# Side-chain edits to a minibinder against Allokutzneria YjbR

The target was the YjbR protein from Allokutzneria.

Target sequence: MPLSSAVRQRCRAFLPPNEALHYLFPAMASADRYGGSFGVIVAVTERKVVVLACSPFSHDRPESVWAEHPRATELGPVETGAGPTITLGDLVMEFDDEYVAVVCAADAELSGDYAMPPDPLPDL

Starting binder sequence: SKKMNKEKRKELALIARGLFRDLNAAEEKYMEEGNEEKADEVNFEMFKLFVEMVEARAENDQDKAERVVEKLRELRKKYAQ

The predicted pose of the binder on its target:
Amino acid sequence: MPLSSAVRQRCRAFLPPNEALHYLFPAMASADRYGGSFGVIVAVTERKVVVLACSPFSHDRPESVWAEHPRATELGPVETGAGPTITLGDLVMEFDDEYVAVVCAADAELSGDYAMPPDPLPDL
Amino acid sequence: SKKMNKEKRKELALIARGLFRDLNAAEEKYMEEGNEEKADEVNFEMFKLFVEMVEARAENDQDKAERVVEKLRELRKKYAQ
Repeated sequence: MPLSSAVRQRCRAFLPPNEALHYLFPAMASADRYGGSFGVIVAVTERKVVVLACSPFSHDRPESVWAEHPRATELGPVETGAGPTITLGDLVMEFDDEYVAVVCAADAELSGDYAMPPDPLPDL
Repeated sequence: SKKMNKEKRKELALIARGLFRDLNAAEEKYMEEGNEEKADEVNFEMFKLFVEMVEARAENDQDKAERVVEKLRELRKKYAQ
């Protein structure tokens, strides 16, 4: 199920108002230094990849910017073991199968392949 | 099914890009009007068609990609007046 329009709007509050949001997907993230997992929403803009950390009580409520990466950062490759995962910075992220398309589209945009529109679909 | 060459892939992608932009604008308009139900309808239908387009391009299937474009045009007609 896609992220709602309300969730999309909440994410935009953490992004520059004039910066186009191209892709958006939720994941469960973990890192060795954190000692557990937490909900994130990954926002891919025209300039950045922004990892938004979510409330422990509601994974559709971003609360802070955990990390930012340059747009040129590839999200993949997608590992397909027990479910799709990527590694971004020091985070391992697991997401639902339906968001593999979003990750692949974001990476295809970097190579100039016109697989996907540049403006974000809500909750892509 | 027909395979797409480089020019056809670009052509269909640019058409779909424009259609998704128009639908995003319609969704935003519904949100501005306080009509979250309609905004979420547009959002859900766009997401389904986005996934279908990704699949069509991964398969390099021109007929499937063209059907997605047709569905996007009908969706725009329904919501983006």

All structures and binding effects described here were computed, and confirming them would take experiments.

## 1. M53->V

The edit M53->V, in the binder's second helix, scored level with the starting design. Methionine had rested against target M116, whereas the shorter valine made no lasting contact with the target. That hydrophobic contact appeared dispensable, and the starting design remained the parent.

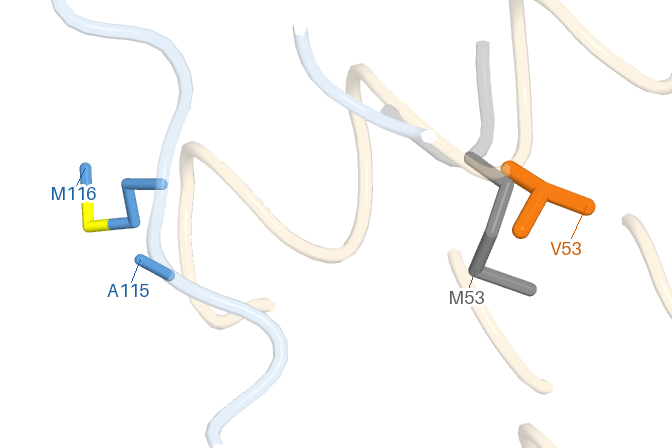
Binder edit M53->V near target A115 and M116, with the old side chain in gray, the new one in orange and target residues in blue. Dashes in these pictures mark polar contacts in a single prediction; a bond that most other predictions lack is treated as absent in the text.

## 2. R17->A and F47->H

Combining R17->A in the binder's first helix with F47->H in its second gave a candidate that scored far below the parent. R17 had made no consistent target contact, but F47 had lain against target P2, E98 and Y99. The edited binder could not be placed reliably. Putting a smaller, polar ring on a largely hydrophobic patch was a plausible cause, although the edits were not separated.

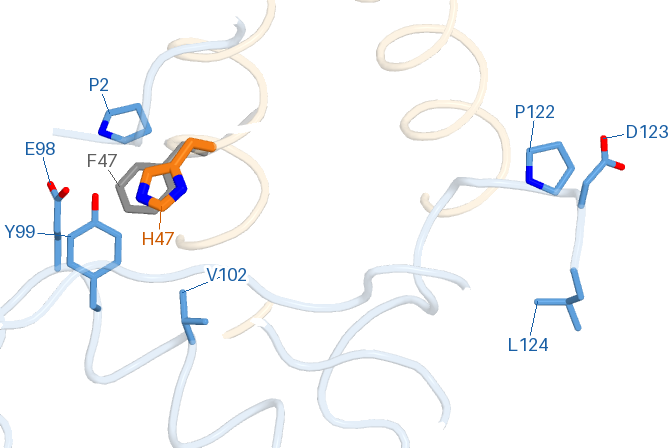
Binder edit F47->H, with target P2, E98, Y99 and V102.

## 3. E27->M

With E27->M in the first helix, the candidate came out even with the parent in the prediction. Glutamate had hydrogen-bonded to target S5. Methionine instead leaned against target R8, and the binder moved on the surface. The new contact may have offset the lost bond, and the edit was not kept.

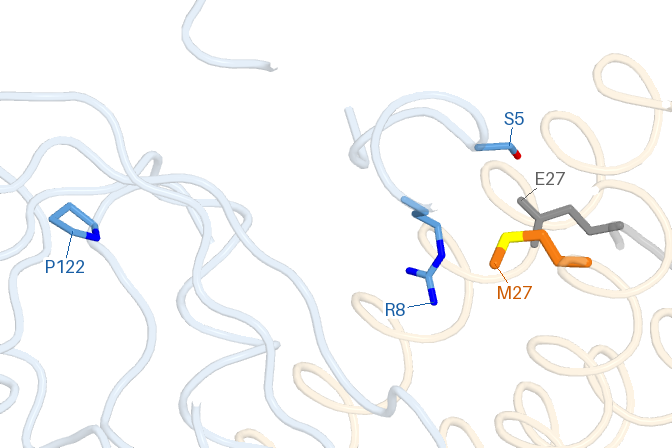
Binder edit E27->M, with target S5, R8 and P122.

## 4. R17->L

R17->L left the predicted binding essentially unchanged. The binder's arginine had no regular partner on the target, and leucine only grazed target A115 and M116. In this arrangement the position apparently contributed little, whether charged or hydrophobic.

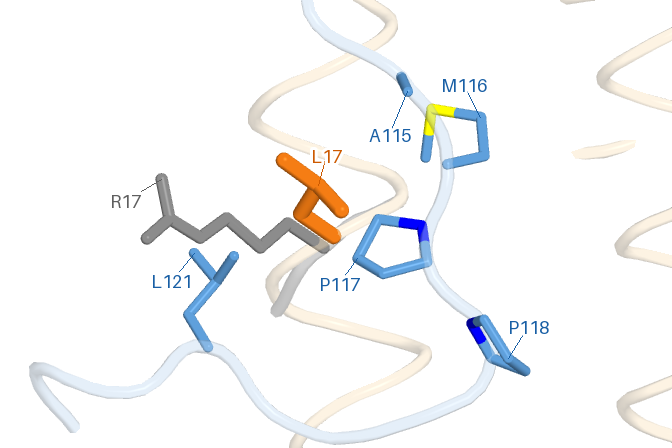
Binder edit R17->L, with target A115, M116, P117 and P118.

## 5. R17->L and R21->Q

A candidate pairing R17->L with R21->Q, one helical turn further along, also scored about the same as the parent. Leucine now settled against target P117, while glutamine, like the arginine it replaced, stayed free of the target. Removing both positive charges and adding a nonpolar contact brought no net benefit, so neither edit was retained.

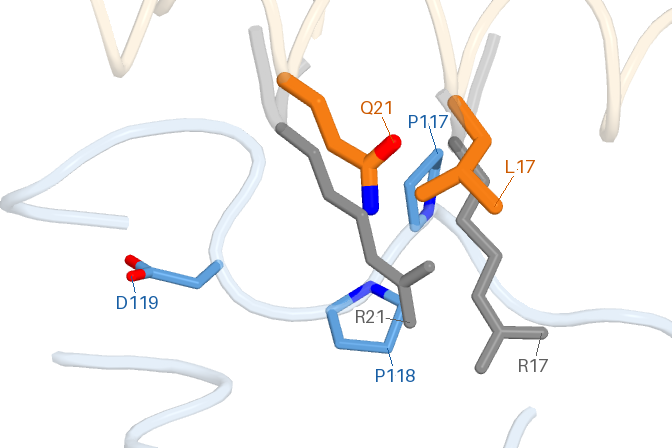
Binder edits R17->L and R21->Q, with target P117, P118 and D119.

## 6. N24->D

N24->D, in the first helix, came out ahead in the prediction. Asparagine had brushed target D119 and P120. The binder then repositioned, leaving aspartate in light contact with target R8. A negative charge should suit an arginine neighbor better than an aspartate one, which may have favored the move, though so faint a contact did not fully explain the gain. This candidate became the parent.

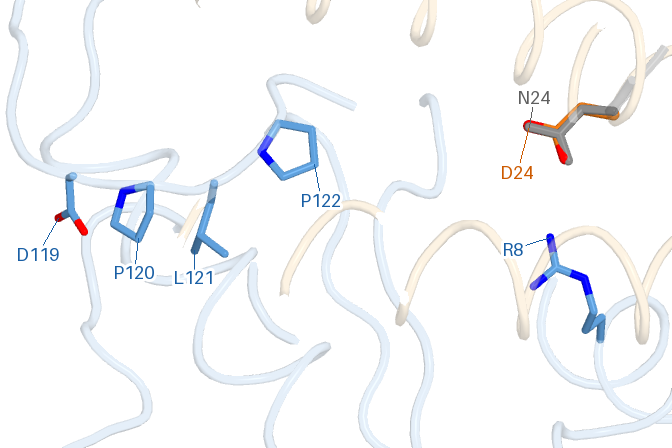
Binder edit N24->D, with target R8, D119 and P120.

## 7. F47->I

The candidate carrying F47->I fell far behind the new parent in the prediction. The binder's phenylalanine had covered target P2, E98, Y99 and V102, and with isoleucine no dependable arrangement of the complex emerged. Since isoleucine is also hydrophobic, the patch seemed to need more than nonpolar character, probably the reach and flat face of the phenyl ring.

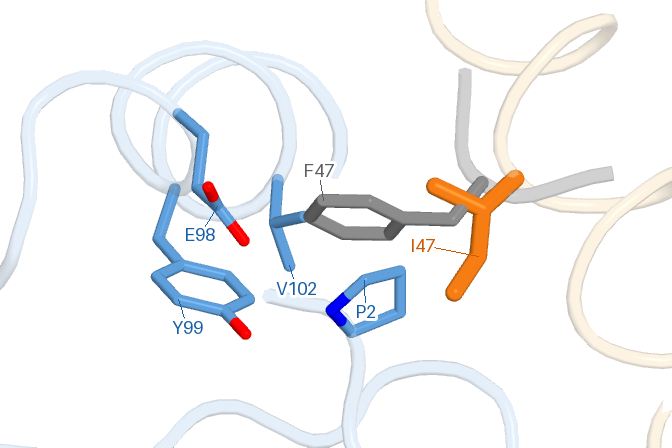
Binder edit F47->I, with target P2, E98, Y99 and V102.

## 8. F50->W

Enlarging a second-helix aromatic residue through F50->W scored below the parent. Phenylalanine had sat against target Y23, V102 and A105. Tryptophan kept V102 and A105, gave up Y23, reached A101 and D119, and hydrogen-bonded to the backbone of P117. The binder also shifted, and its R17 no longer lay against target Y114. The larger ring may have won its new contacts at the expense of the overall fit.

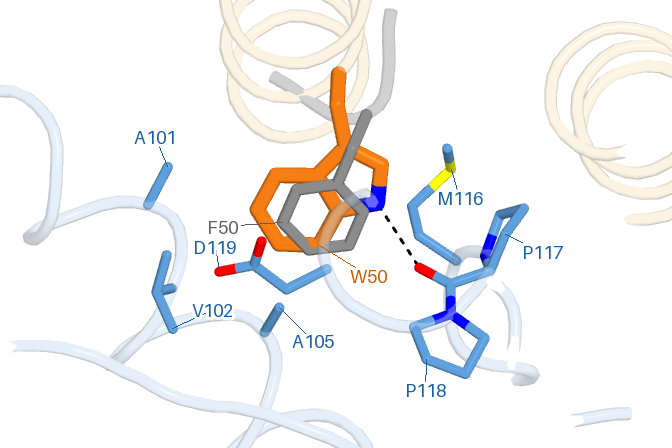
Binder edit F50->W, with target A101, V102, A105, P117 and D119.

## 9. R17->H and M31->S

Together, the first-helix edits R17->H and M31->S scored far below the parent. In this parent, R17 lay against target Y114 and hydrogen-bonded to it, while M31 touched target S5. The candidate had no trustworthy placement on the target. Both replacements were shorter and may have failed to reach those partners, but the loss could not be assigned to either.

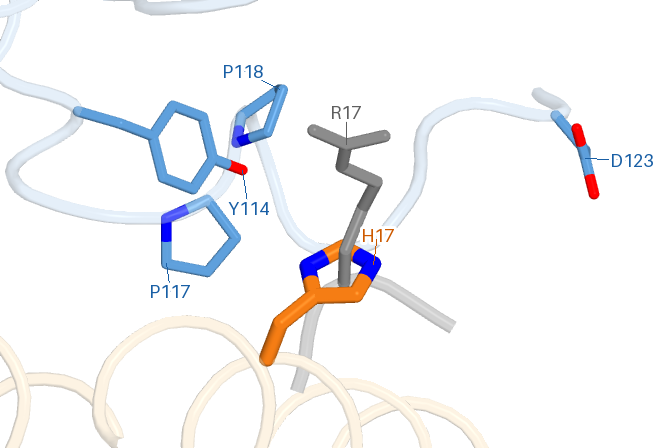
Binder edit R17->H, with target Y114, P117, P118 and D123.

## 10. F47->L

F47->L came out behind in the prediction, though less severely than isoleucine had. The binder's leucine preserved the contacts with target P2, E98 and Y99 but lost V102. Like phenylalanine, leucine branches further from the backbone than isoleucine does, so it may have mimicked the ring better while still underfilling the site. The parent kept F47.

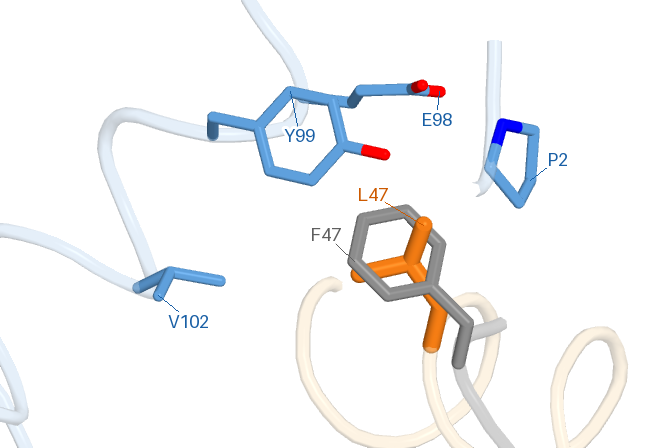
Binder edit F47->L, with target P2, E98, Y99 and V102.

## 11. E27->D

Shortening the acidic side chain with E27->D made no real difference to the prediction. Aspartate retained glutamate's hydrogen bond to target S5 and salt bridge with target R8, though it no longer nestled against S5. Elsewhere, binder M31 gained contact with target A6, and binder F47 lost target V102. Either acid length seemed adequate, and the parent was unchanged.

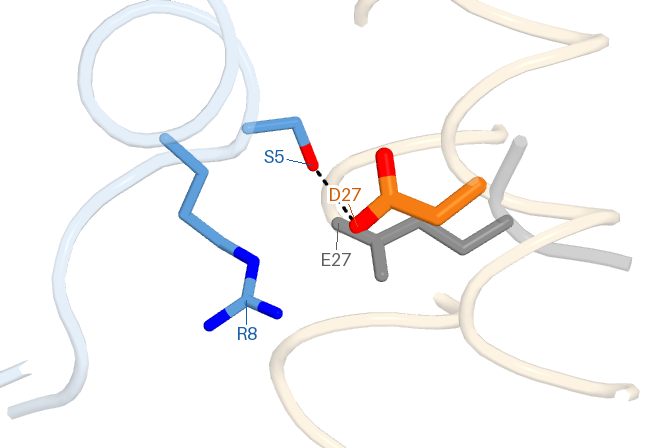
Binder edit E27->D, with target S5 and R8.

## 12. M46->R and R57->L

The second-helix pair M46->R and R57->L scored far above the parent. At position 57, arginine had touched target L121, whereas leucine lay against target M116, a natural hydrophobic partner. M46 had made no persistent contact, and its replacement came close to target R8, an ordinarily unfavorable meeting of positive charges.

The first helix rearranged its contacts too. Binder K6 met target D113, and binder R9 hydrogen-bonded to the D113 backbone and lay against target Y114, where R17 ceased to rest. The chemistry made L57 the likelier contributor, but neither edit was tested alone. Both were carried forward in the new parent.

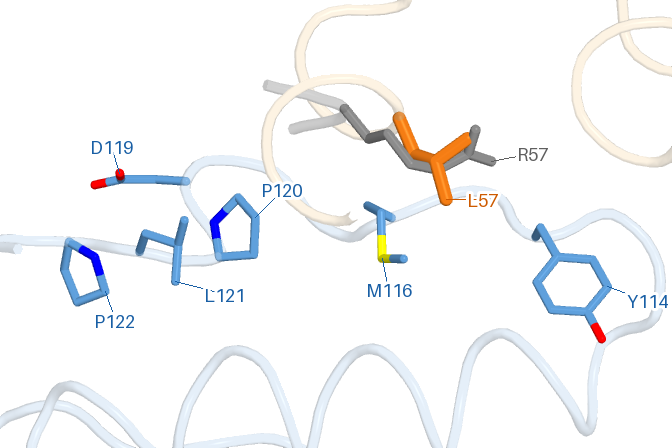
Binder edit R57->L, with target Y114, M116 and L121.

## 13. F20->L

With F20->L in the first helix, the candidate came out ahead in the prediction. Neither side chain held a contact with the target, so any explanation was indirect. Binder K10 gained contact with target G112, and binder R21 formed a salt bridge with target E109. Meanwhile, binder E27 stopped pressing against target S5 and R8, and binder A58 left target M116. The smaller side chain may have let the helices settle differently. This candidate became the parent.

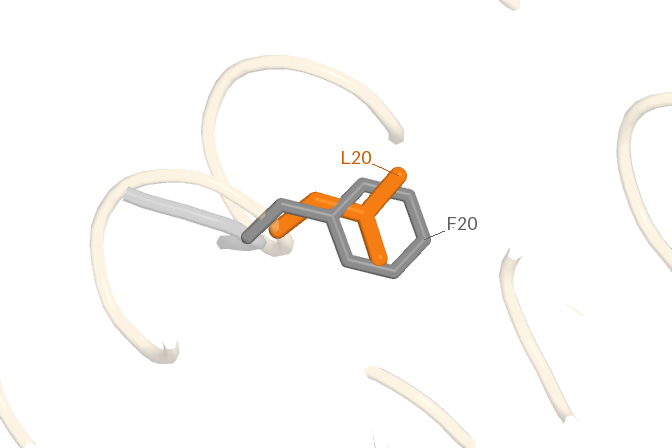
Binder edit F20->L, with no target residue near enough to be drawn.

## 14. K6->D

Reversing a charge near the binder's N-terminus with K6->D scored below the parent. Lysine had lain alongside target D113, a contact that aspartate did not maintain. Binder R9 also lost its hydrogen bonds to the backbone of target D113 and Y114, and binder K10 left target G112, although binder A58 gained target L121. Repulsion between the aspartates may have loosened this end of the helix from the target loop.

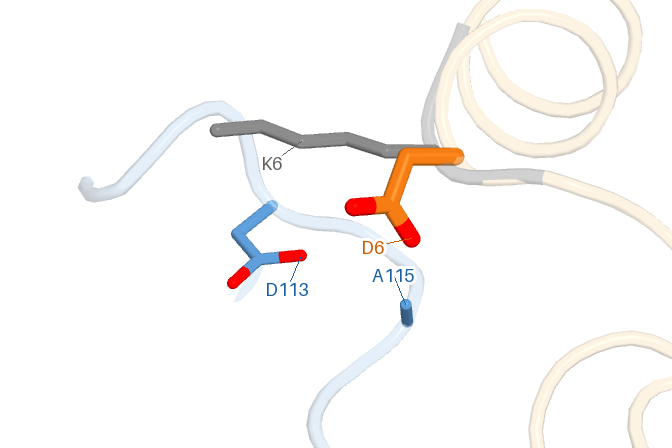
Binder edit K6->D, with target D113 and A115.

## 15. E32->R

The first-helix charge reversal E32->R finished level with the parent in the prediction. Glutamate had only skimmed target Q9, and arginine found no stable partner. Binder E28 lost its salt bridge with target R12, while binder A58 regained target M116. This peripheral position appeared to tolerate either charge, and the edit was not adopted.

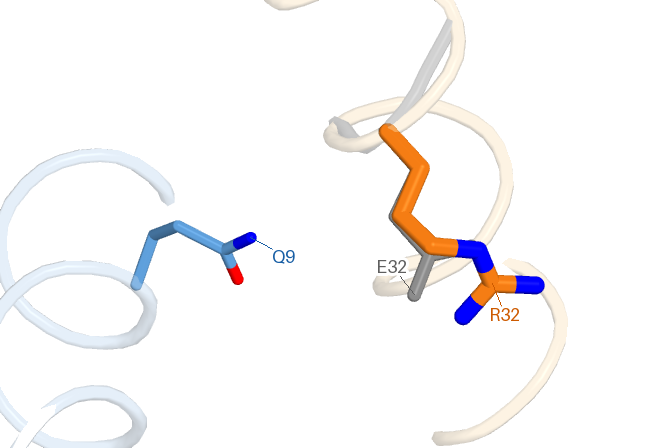
Binder edit E32->R, with target Q9.

## 16. A13->K and N43->R

A13->K in the first helix and N43->R in the second together came out far behind in the prediction. Alanine had fitted against target Y114, which lysine failed to hold. Arginine preserved asparagine's hydrogen bond to the backbone of target L3 and added contacts with target S4, S5 and R8, but brought like charges together at R8.

The binder was displaced. Its E27 regained close contact with target S5, but R9 lost both the D113 backbone bond and the Y114 contact, and K10 left G112. Crowding at Y114, repulsion at R8 or both could have been responsible.

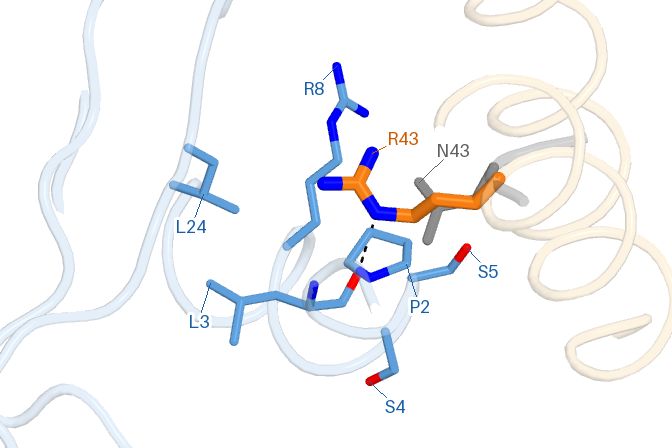
Binder edit N43->R, with target L3, S4, S5 and R8.

## 17. R17->K and A39->E

The candidate with R17->K and the second-helix edit A39->E scored far below the parent. Lysine kept arginine's salt bridge with target E109 but exchanged the hydrogen bond to Y114 for a bond and close contact with H22. Binder R21, in turn, lost its interactions with both H22 and E109. At position 39, glutamate touched and hydrogen-bonded to target S5, which alanine had engaged through its backbone.

Binder N43, F47 and E55 gained contacts with target P2, E98 and L124, respectively, without making up the deficit. Lysine may have displaced R21 from its partners, though a cost from E39 could not be excluded.

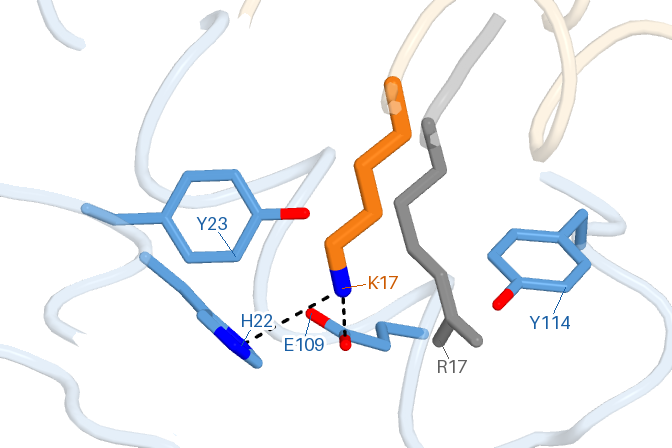
Binder edit R17->K, with target H22, Y23, E109 and Y114.

## 18. L57->F

L57->F scored below the parent. Phenylalanine kept leucine's contact with target M116 and extended to Y114. However, binder R9 lost its hydrogen bond to the Y114 backbone, R17 lost its own bond to Y114, and K10 left target G112. Binder E27 regained close contact with target S5 and R8. The ring may have intruded on a loop already engaged by the first helix, and L57 was kept.

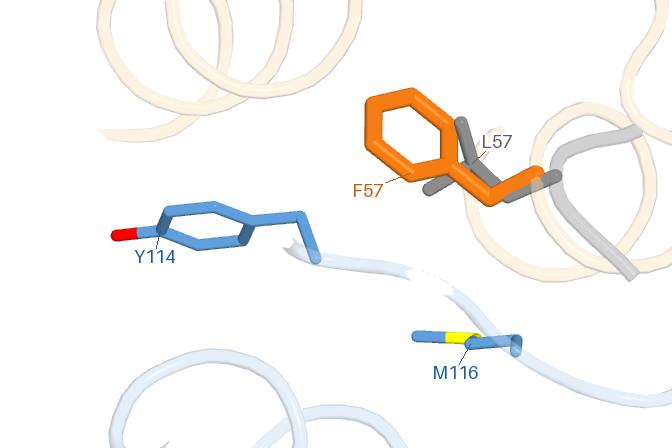
Binder edit L57->F, with target Y114 and M116.

## Final design

Candidate 13 was the best design overall, carrying F20->L, N24->D, M46->R and R57->L. It scored far above the starting design, and its interface was predicted with confidence.

Final binder sequence: SKKMNKEKRKELALIARGLLRDLDAAEEKYMEEGNEEKADEVNFERFKLFVEMVEALAENDQDKAERVVEKLRELRKKYAQ

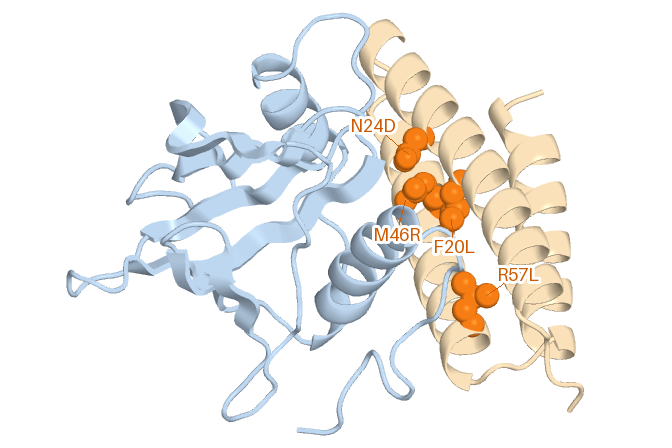
The final complex, with the target in pale blue, the binder in pale orange and the side chains changed from the start as orange spheres.

## What the target wants from a binder

The predictions favored a closely sized hydrophobic face on the binder's second helix. F47 covered target P2, Y99 and V102, and F50 lay against Y23, A101, V102 and A105. Phenylalanine outperformed isoleucine and leucine at 47, and tryptophan at 50. Beside target M116, position 57 did better with leucine than with phenylalanine. Binder F44, V54 and the D40 hydrogen bonds to target S5 also supported the interface, but were never varied.

On the first helix, the predictions favored charges complementary to the target. Basic K6, R9 and K10 met the target's G112 to A115 loop, with small A13 and hydrophobic L14 against Y114. R17 and R21 paired with target E109, although they seemed dispensable in the starting arrangement. Acidic D24, E27 and E28 faced target R8 and R12. Of these, only D24 was shown to help by itself, and position 27 tolerated substitution. Away from the contact surface, leucine was preferred to phenylalanine at 20.

The predictions argued against an acid at binder position 6, a smaller side chain at 47, and extra bulk at 50 or 57. Lengthening A13 and N43, or replacing R17 once it had engaged the target, also looked risky, though that evidence came only from paired edits. New local contacts often failed to help when the first helix lost its hold around target Y114.